Tuning a minibinder against a Cof subfamily hydrolase

A tryptophan stands out in this target's binding site, offering a broad aromatic face in a loop shared with two arginines. Elsewhere the site presents strand edges, hydrophobic patches and a cluster of aspartates. The target is a Cof subfamily protein of the haloacid dehalogenase superfamily, from Micrococcaceae.

Target sequence: MSAIKLIASDIDGTILHPDGRITERTVAAFQAARAAGLEIVFVTGRPFRWLTPIQEAFGKLGTVICSNGALVYDLETDRILESRTLTGTTVAEVRRRILRLESAARFAAETPHGLYLEPGFVEPEESDLLEGIEPGLLPMDRLEAEGTVKLLAKLGTTTSEAFRKAVYPEVSDLVAVTHSAPGVALLEMSRPDVNKAVALEQFARQLGLTREHVAAFGDMPNDLEMLSWAGLGCAMGSGHKLAKKAAAAVTGTLEDDGVAQMIERILDGAVPGERREDDGGLGRKAQAP

Starting binder: MKKEKGFLDDEDFKKLEKKAFRLMKEYKEAYEKGDPKAKKIQRLLEILFAFQSHLEKPFMRLV

Predicted starting complex, target first:
């Protein structure tokens, strides 16, 4: 008998194929879970504006945790229910501190509605990236009103490692600093303790559920915390090795509808909700350690 | 309604998406040939990855 009462699923690479397709089997599995009384939540890196594949496949089915946990969006009411963003005050202070260290640093700010890009963030040799786009000053009043999901700082005159080393100690009391790419001195800064697992835990708690009630599906490193946290974390057979190591089970591949396979097992009572590698779909042996 | 300077909207990200996929193809070809331009293309792709949450089609699956 399964203790599972909540299905949490990533979208891209977990139920959504690269060509934009979600299979009829997958839709049917989620509908059967709903009919059996299980709660459904999608947990994605996508902003709330890019949920069309879910809306087309599932209609207004419930809640989506967007932007890797920064936003909780209700498809039925078209409302943002919660946000975990930086305030405009925090953005301004972080920007001020970084400019004291490196006056040539330039910024961009992501909100739930798009990206604000200031002059000089894109260097002349990178100008092809922003054809037809005019940079403008960061509008602090808009950043305060909308909330900043991610603040980006870029410096063209240094290495990625040197920039991070200089900046991290000066701002880590206010923001989480994530790794930039190795070839560009670009730092990504966000509200501390925002990830898919934190948001999913809070969502589950609001329903009166604990991690033991949750089956979670994912395929990439940004799913690691969620897969580890859930009582039944399920990595896709097609997924990243780190996701498979973090999860209690490995299910089928995206091509073989691995999420549907596992939901079907849950509804049949075949999965007890314990962490066991042998509970995966095709996949007890899909990944070598 | 007038678009604010410095704001990238969904139409801007659709253009960036097309560019990202072109650059990924060019990167693969350059990398396989050992062409030194692969590093320049990689730099551009790394910048675009910082914006990838605003792209309609995922492309981070290349590796």
């Amino acid at each position: 008998m399964s203790a599972i009462k909540l299905i949490a699923s990533d979208i891209d690479g977990t139920i959504l194929h690269p060509d934009g397709r979600i299979t009829e089997r997958t839709v049917a599995a989620f509908q059967a879970a709903r009919a059996a009384g299980l709660e459904i939540v999608f947990v994605t890196g996508r902003p709330f504006r890019w949920l069309t594949p879910i809306q087309e496949a599932f209609g207004k089915l419930g809640t989506v945790i967007c932007s890797n946990g920064a936003l909780v969006y209700d498809l039925e009411t078209d409302r943002i229910l919660e946000s975990r963003t930086l305030t405009g005050t925090t953005v301004a202070e972080v920007r001020r501190r970084i400019l004291r260290l490196e006056s040539a640093a330039r910024f961009a700010a992501e909100t739930p509605h798009g990206l604000y890009l200031e002059p000089g963030f894109v260097e002349p040799e990178e100008s092809d990236l922003l054809e037809g786009i005019e940079p403008g000053l960061l509008p602090m009043d808009r950043l305060e009103a909308e909330g900043t999901v991610k603040l980006l700082a870029k410096l063209g005159t240094t290495t990625s490692e040197a920039f991070r080393k200089a900046v991290y100690p000066e701002v880590s009391d206010l923001v989480a600093v994530t790794h930039s790419a190795p070839g560009v001195a670009l730092l990504e800064m966000s509200r501390p303790d925002v990830n898919k697992a934190v948001a999913l835990e809070q969502f589950a708690r609001q329903l009166g559920l604990t991690r033991e009630h949750v089956a979670a599906f994912g395929d990439m490193p940004n799913d690691l915390e969620m897969l580890s946290w859930a009582g039944l974390g399920c990595a896709m057979g097609s997924g990243h090795k780190l996701a498979k190591k973090a999860a209690a089970a490995v299910t089928g591949t995206l091509e073989d509808d691995g999420v549907a396979q596992m939901i079907e097992r849950i509804l049949d009572g075949a999965v007890p909700g314990e962490r066991r590698e042998d509970d995966g779909g095709l996949g007890r042996k899909a990944q070598a350690p | 309604m007038k678009k604010e300077k410095g704001f990238l909207d969904d139409e801007d990200f659709k253009k960036l998406e097309k560019k990202a996929f072109r650059l990924m193809k060019e990167y693969k070809e350059a990398y396989e040939k050992g062409d030194p331009k692969a590093k320049k293309i990689q730099r551009l792709l790394e910048i675009l990855f910082a914006f990838q949450s605003h792209l309609e089609k995922p492309f981070m699956r290349l590796v």

The structures here were computed, not measured, so every effect on binding is a prediction too.

The 63-residue binder began with a loop running along the target's L115 to L117 strand, followed by three helices. Its third helix lay by that tryptophan, the target's W50. Each variant was built on the current lead and compared with it, beginning with the starting binder.

L48F was predicted to make the binder more potent, and became the current lead. In the second helix, leucine had packed against the target's L129. Phenylalanine only grazed it, and the binder's K19 also lost its packing there, so the contacts did not explain the gain.

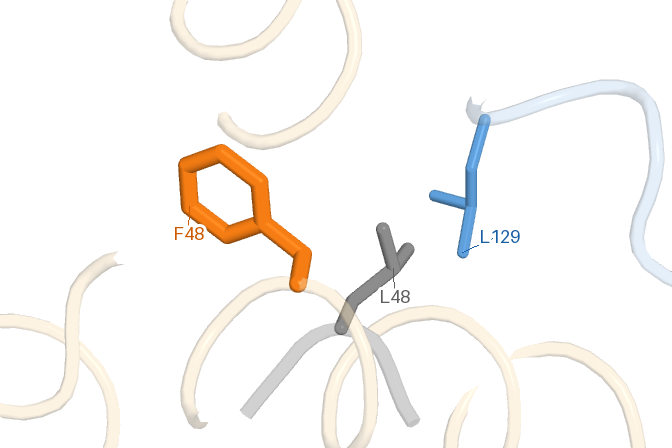
L48F beside the target's L129, with the old side chain gray, the new one orange and target residues blue. Each close-up shows one of several predicted models, with close polar atoms joined by dashes; the description keeps to bonds found in a majority of the models.

Carrying K5N and H54Y, the binder was expected to attach less firmly. In the opening loop, asparagine still touched the target's E134 but lacked the charge for lysine's salt bridge. In the third helix, tyrosine kept histidine's packing on the target's R46 and W50 while losing G45. The missing salt bridge was a plausible cost, though neither substitution was tested alone.

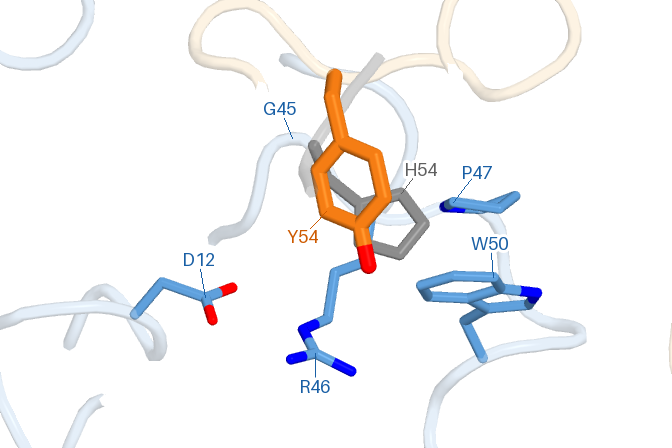
H54Y near the target's G45, R46 and W50.

Next to the current lead, the K5D and L8Y variant bound worse in the model. Aspartate put a negative charge near the target's E134 and lost the salt bridge. Farther along the loop, L8 had made a backbone hydrogen bond with the target's L115 and nestled against L115, L117 and I133. Tyrosine kept only I133, perhaps being too bulky for that spot.

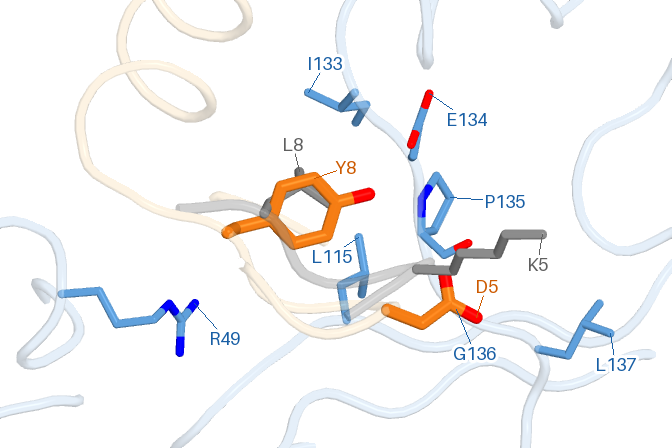
L8Y and K5D near the target's L115, I133 and E134, with the old binder laid onto the new pose.

The model suggested that Q52L with H54L lowered affinity. Q52, in the loop before the third helix, had rested on the target's W50, which leucine hardly reached. L54 retained W50 but lost G45 and R46. A flat ring may suit this arginine and tryptophan surface better than a branched side chain.

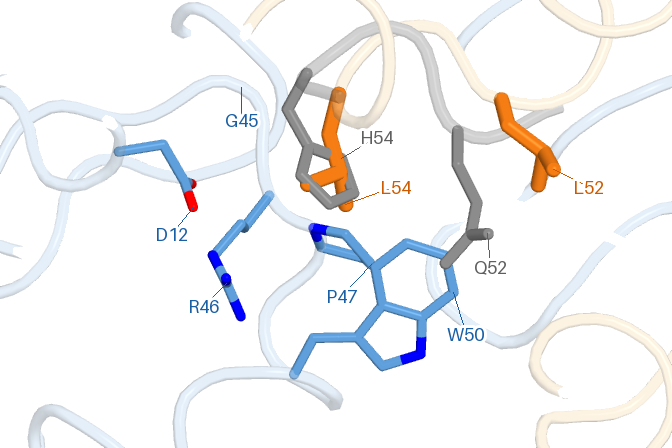
H54L and Q52L near the target's R46 and W50.

With Y31R and H54Y, the binder was predicted to outperform the current lead, and both were carried forward. Position 31, in the first helix, had no steady target contact before or after. Y54 again packed on the target's R46 and W50. The binder's K57 gained salt bridges with the target's D10 and D219, and its M60 settled against M220, although its R43 lost a hydrogen bond to G183. Better seating of the third helix may have helped, but tyrosine had also appeared in a losing pair and could not be credited alone.

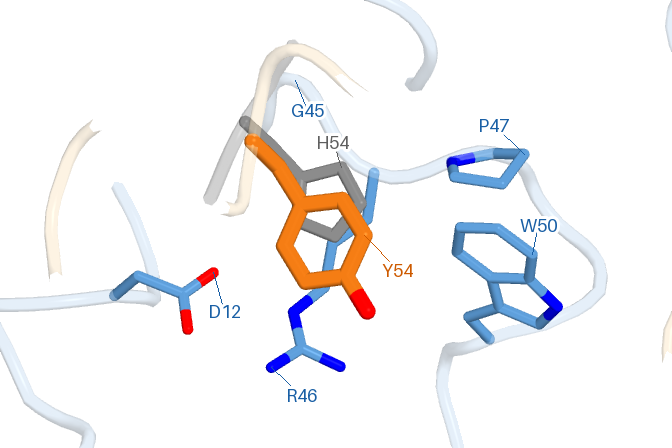
H54Y among the target's D12, R46 and W50.

Predicted binding strength for I47M was lower than for the current lead. From the second helix, isoleucine had touched the target's E126, L129, K154 and V184. Methionine reached F121 but gave up L129 and V184, suggesting that a compact, branched side chain filled this space better than a flexible one.

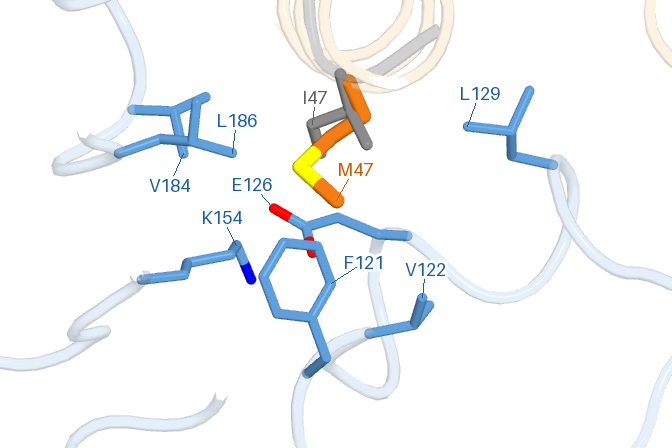
I47M among the target's F121, L129, K154 and V184.

L16K with Y54L made the binder far less potent in the model. L16, in the first helix, had packed on the target's L129 and L130. Lysine lost L130 and hydrogen bonded to the backbone of L129 and E131, while the binder's K19 lost its salt bridge to E131. L54 again missed the target's R46. Both the charge on a hydrophobic patch and the lost ring may have hurt.

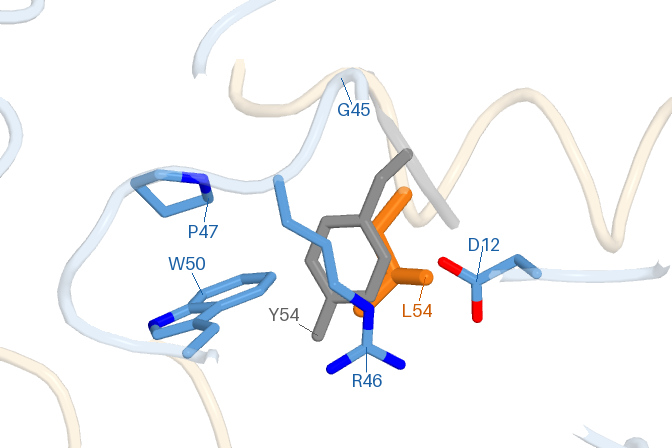
Y54L near the target's R46 and W50.

Carrying K5A and D10F, the binder was expected to hold much less firmly. Alanine surrendered the salt bridge to the target's E134. The binder's D10, in the first helix, had formed a salt bridge with the target's R49 and a hydrogen bond with W50. Phenylalanine could offer only packing, on the target's F48 and R49. The binder's K57 also lost its salt bridges, so polar pairing suffered in several places.

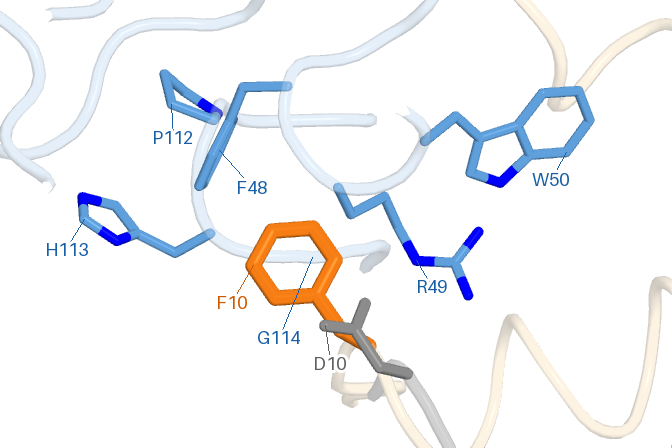
D10F near the target's F48, R49 and W50.

Against the current lead, the E46F and I47F variant was predicted to bind far worse. The binder's E46, in the second helix, had hydrogen bonded to the backbone of the target's G183 and V184, which a phenyl ring cannot do. F47 lost the target's K154 and V184, and the binder's A50 lost its backbone hydrogen bond to K150. Two adjacent rings may have crowded the helix out of position.

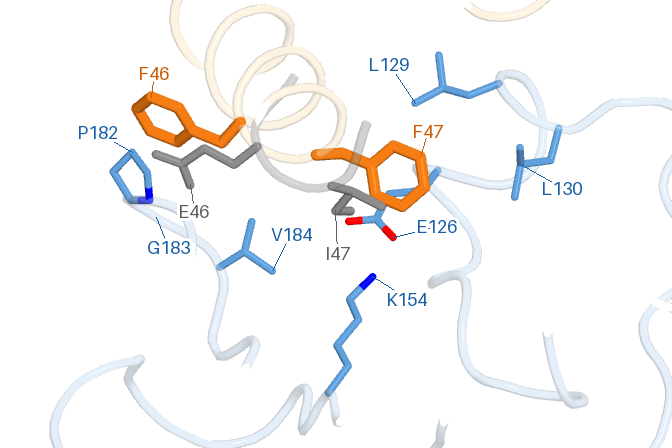
I47F and E46F near the target's E126, L129 and P182 to V184.

The model suggested that F7W with R61A left affinity lower than before. In the opening loop, tryptophan covered the same target residues as phenylalanine: H113, G114 and Y116. In the third helix, alanine abandoned arginine's salt bridge with the target's D219. That seemed the likelier cost, though the pair was not separated.

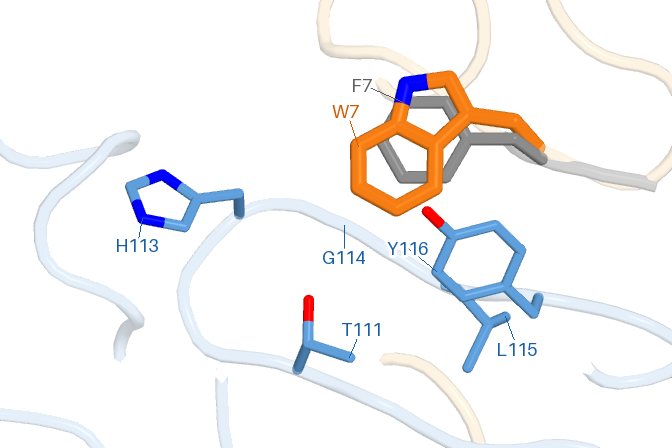
F7W against the target's H113, G114 and Y116.

With D10Y and E46L, the binder underperformed the current lead in the prediction. Tyrosine hydrogen bonded to the backbone of the target's R49 but lost the salt bridge and the bond to W50. Leucine packed on the target's A181 and V184 without glutamate's hydrogen bonds. Packing apparently made a poor replacement for these polar links.

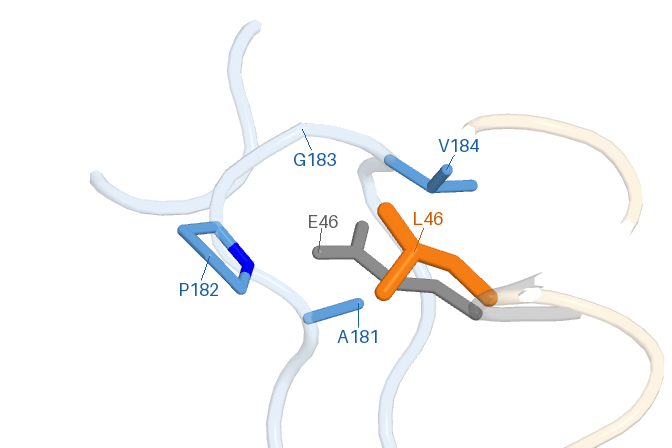
E46L beside the target's A181 to V184 loop.

Computed binding strength for F13Y with E46Q was about level with the current lead, which stayed in place. In the first helix, tyrosine preserved phenylalanine's packing on the target's W50 and L115. Glutamine kept the hydrogen bond to G183, though not to V184, hinting that hydrogen bonding mattered more here than charge.

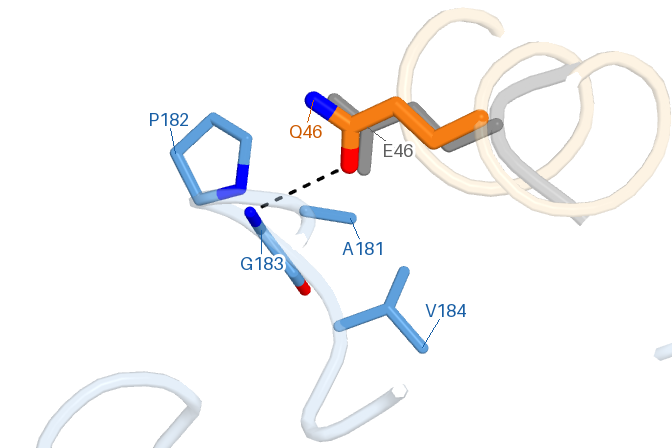
E46Q beside the target's G183 and V184.

G6L with F7S was predicted to render the binder far less potent. Glycine had made backbone hydrogen bonds with the target's L117 and E134, and leucine lost both. Serine kept only Y116 of the ring's partners. The binder's E4 and K5 lost their salt bridges to R142 and E134 too, as if the opening loop had peeled away.

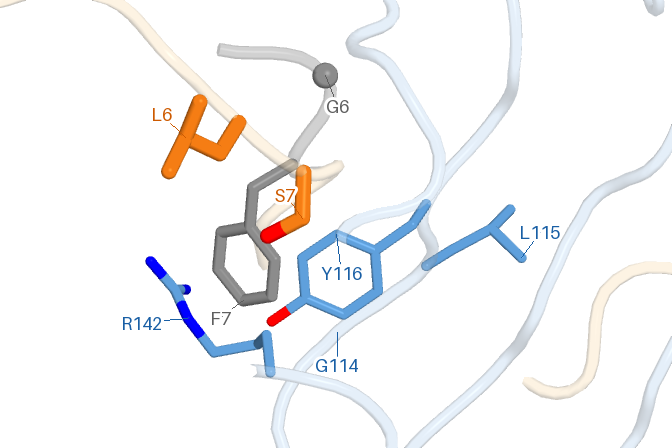
G6L and F7S near the target's L115, Y116 and R142, with the old binder laid onto the new pose.

Carrying E46R and S53G, the binder was expected to attach much less firmly. Arginine traded the hydrogen bonds to the target's G183 and V184 for one to the P182 backbone, and the binder's A50 lost contact with L152. Position 53 barely met the target either way, but glycine may have loosened the third helix.

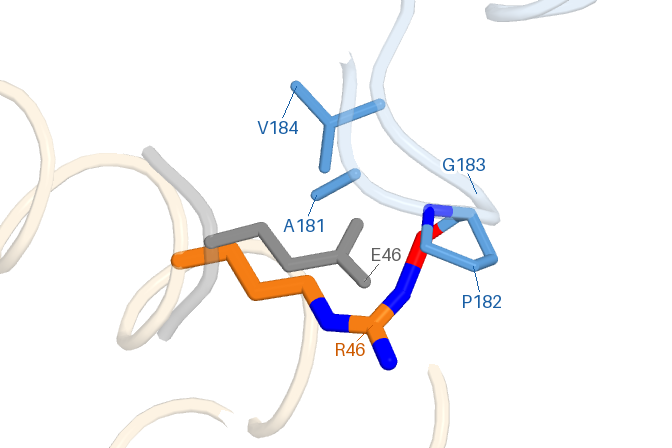
E46R beside the target's P182, G183 and V184.

Next to the current lead, the K19Y and Y54W variant bound about equally well in the model and was not kept. In the first helix, K19 had bonded to the target's D128 backbone and paired with E131. Tyrosine lost the salt bridge but hydrogen bonded to D128 and packed on D128 and L129. W54 retained the target's R46 and W50 and added P47, consistent with room for a larger ring.

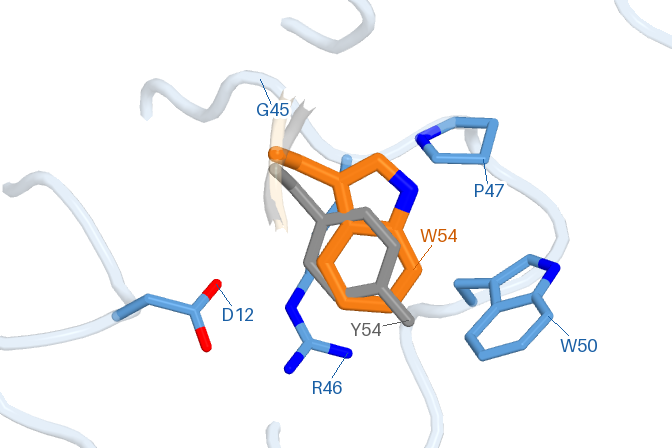
Y54W near the target's R46, P47 and W50.

The model suggested that L8I left affinity about where it was, and the current lead stood. Isoleucine lost the target's L117 but preserved the backbone hydrogen bond to L115 and the packing on L115 and I133, which was apparently enough.

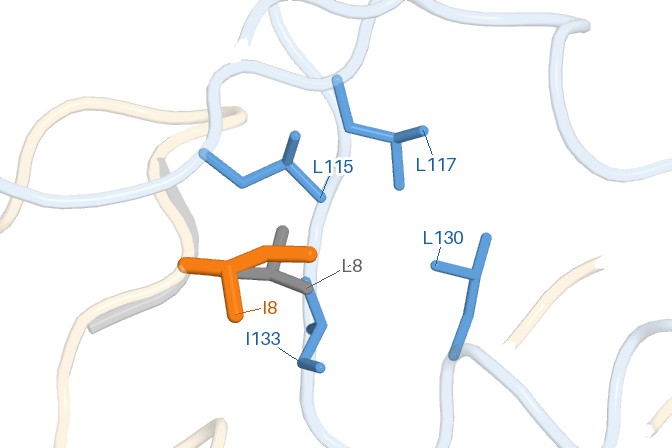
L8I among the target's L115, L117 and I133.

With F48L and Q52N, the binder was predicted to outperform the current lead, and both were kept. F48 had no steady target contact by then, and restoring leucine recovered the packing on the target's L129. The shorter N52 still rested on W50. Because L48F had earlier been favorable, the gain could have come from asparagine or from the changed background.

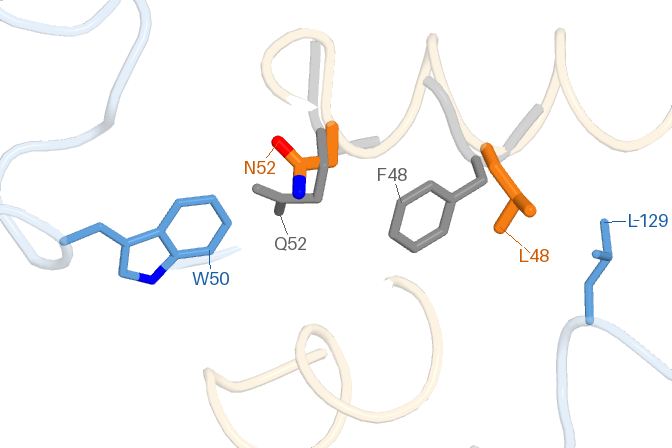
Q52N and F48L with the target's W50 and L129.

That variant was the best overall, predicted to bind far better than the start through a confidently modeled interface. Its net substitutions were Y31R, Q52N and H54Y, and its Y54 now also hydrogen bonded to the target's D12 and R46.

Final binder: MKKEKGFLDDEDFKKLEKKAFRLMKEYKEAREKGDPKAKKIQRLLEILFAFNSYLEKPFMRLV

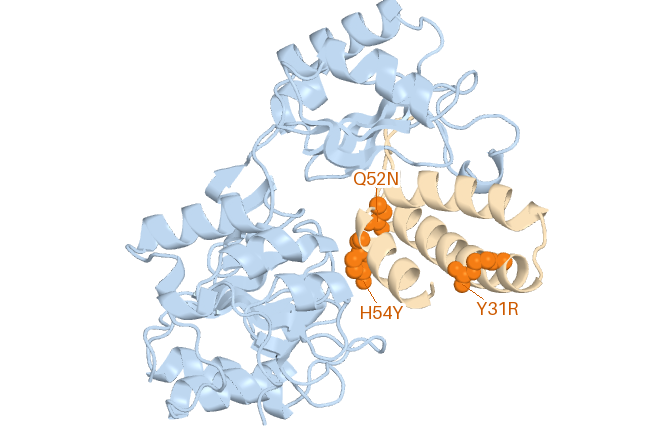
The final complex, with the target pale blue, the binder pale orange and side chains that differ from the start as orange spheres.

For this target, the predictions favored an opening loop held against the L115 to L117 strand, with glycine at binder position 6, a ring at 7 and leucine or isoleucine at 8. They favored hydrophobic packing from the binder's F13, L16 and I47, with its untested L44, A50 and F51 also lining that surface. Position 46 suited glutamate or glutamine for bonding to the target's G183 backbone, and 54 suited an aromatic ring beside the target's R46 and W50. The preferred charge pairs, binder first, were K5 with E134, D10 with R49, and K57 and R61 with D219.

Most substitutions came in pairs, so individual blame remained uncertain. Still, the predictions argued against breaking those pairs of charges, adding bulk at 6 or 8, placing lysine at 16 or leucine at 54, using hydrophobic or positive side chains at 46, and replacing I47 with methionine or phenylalanine.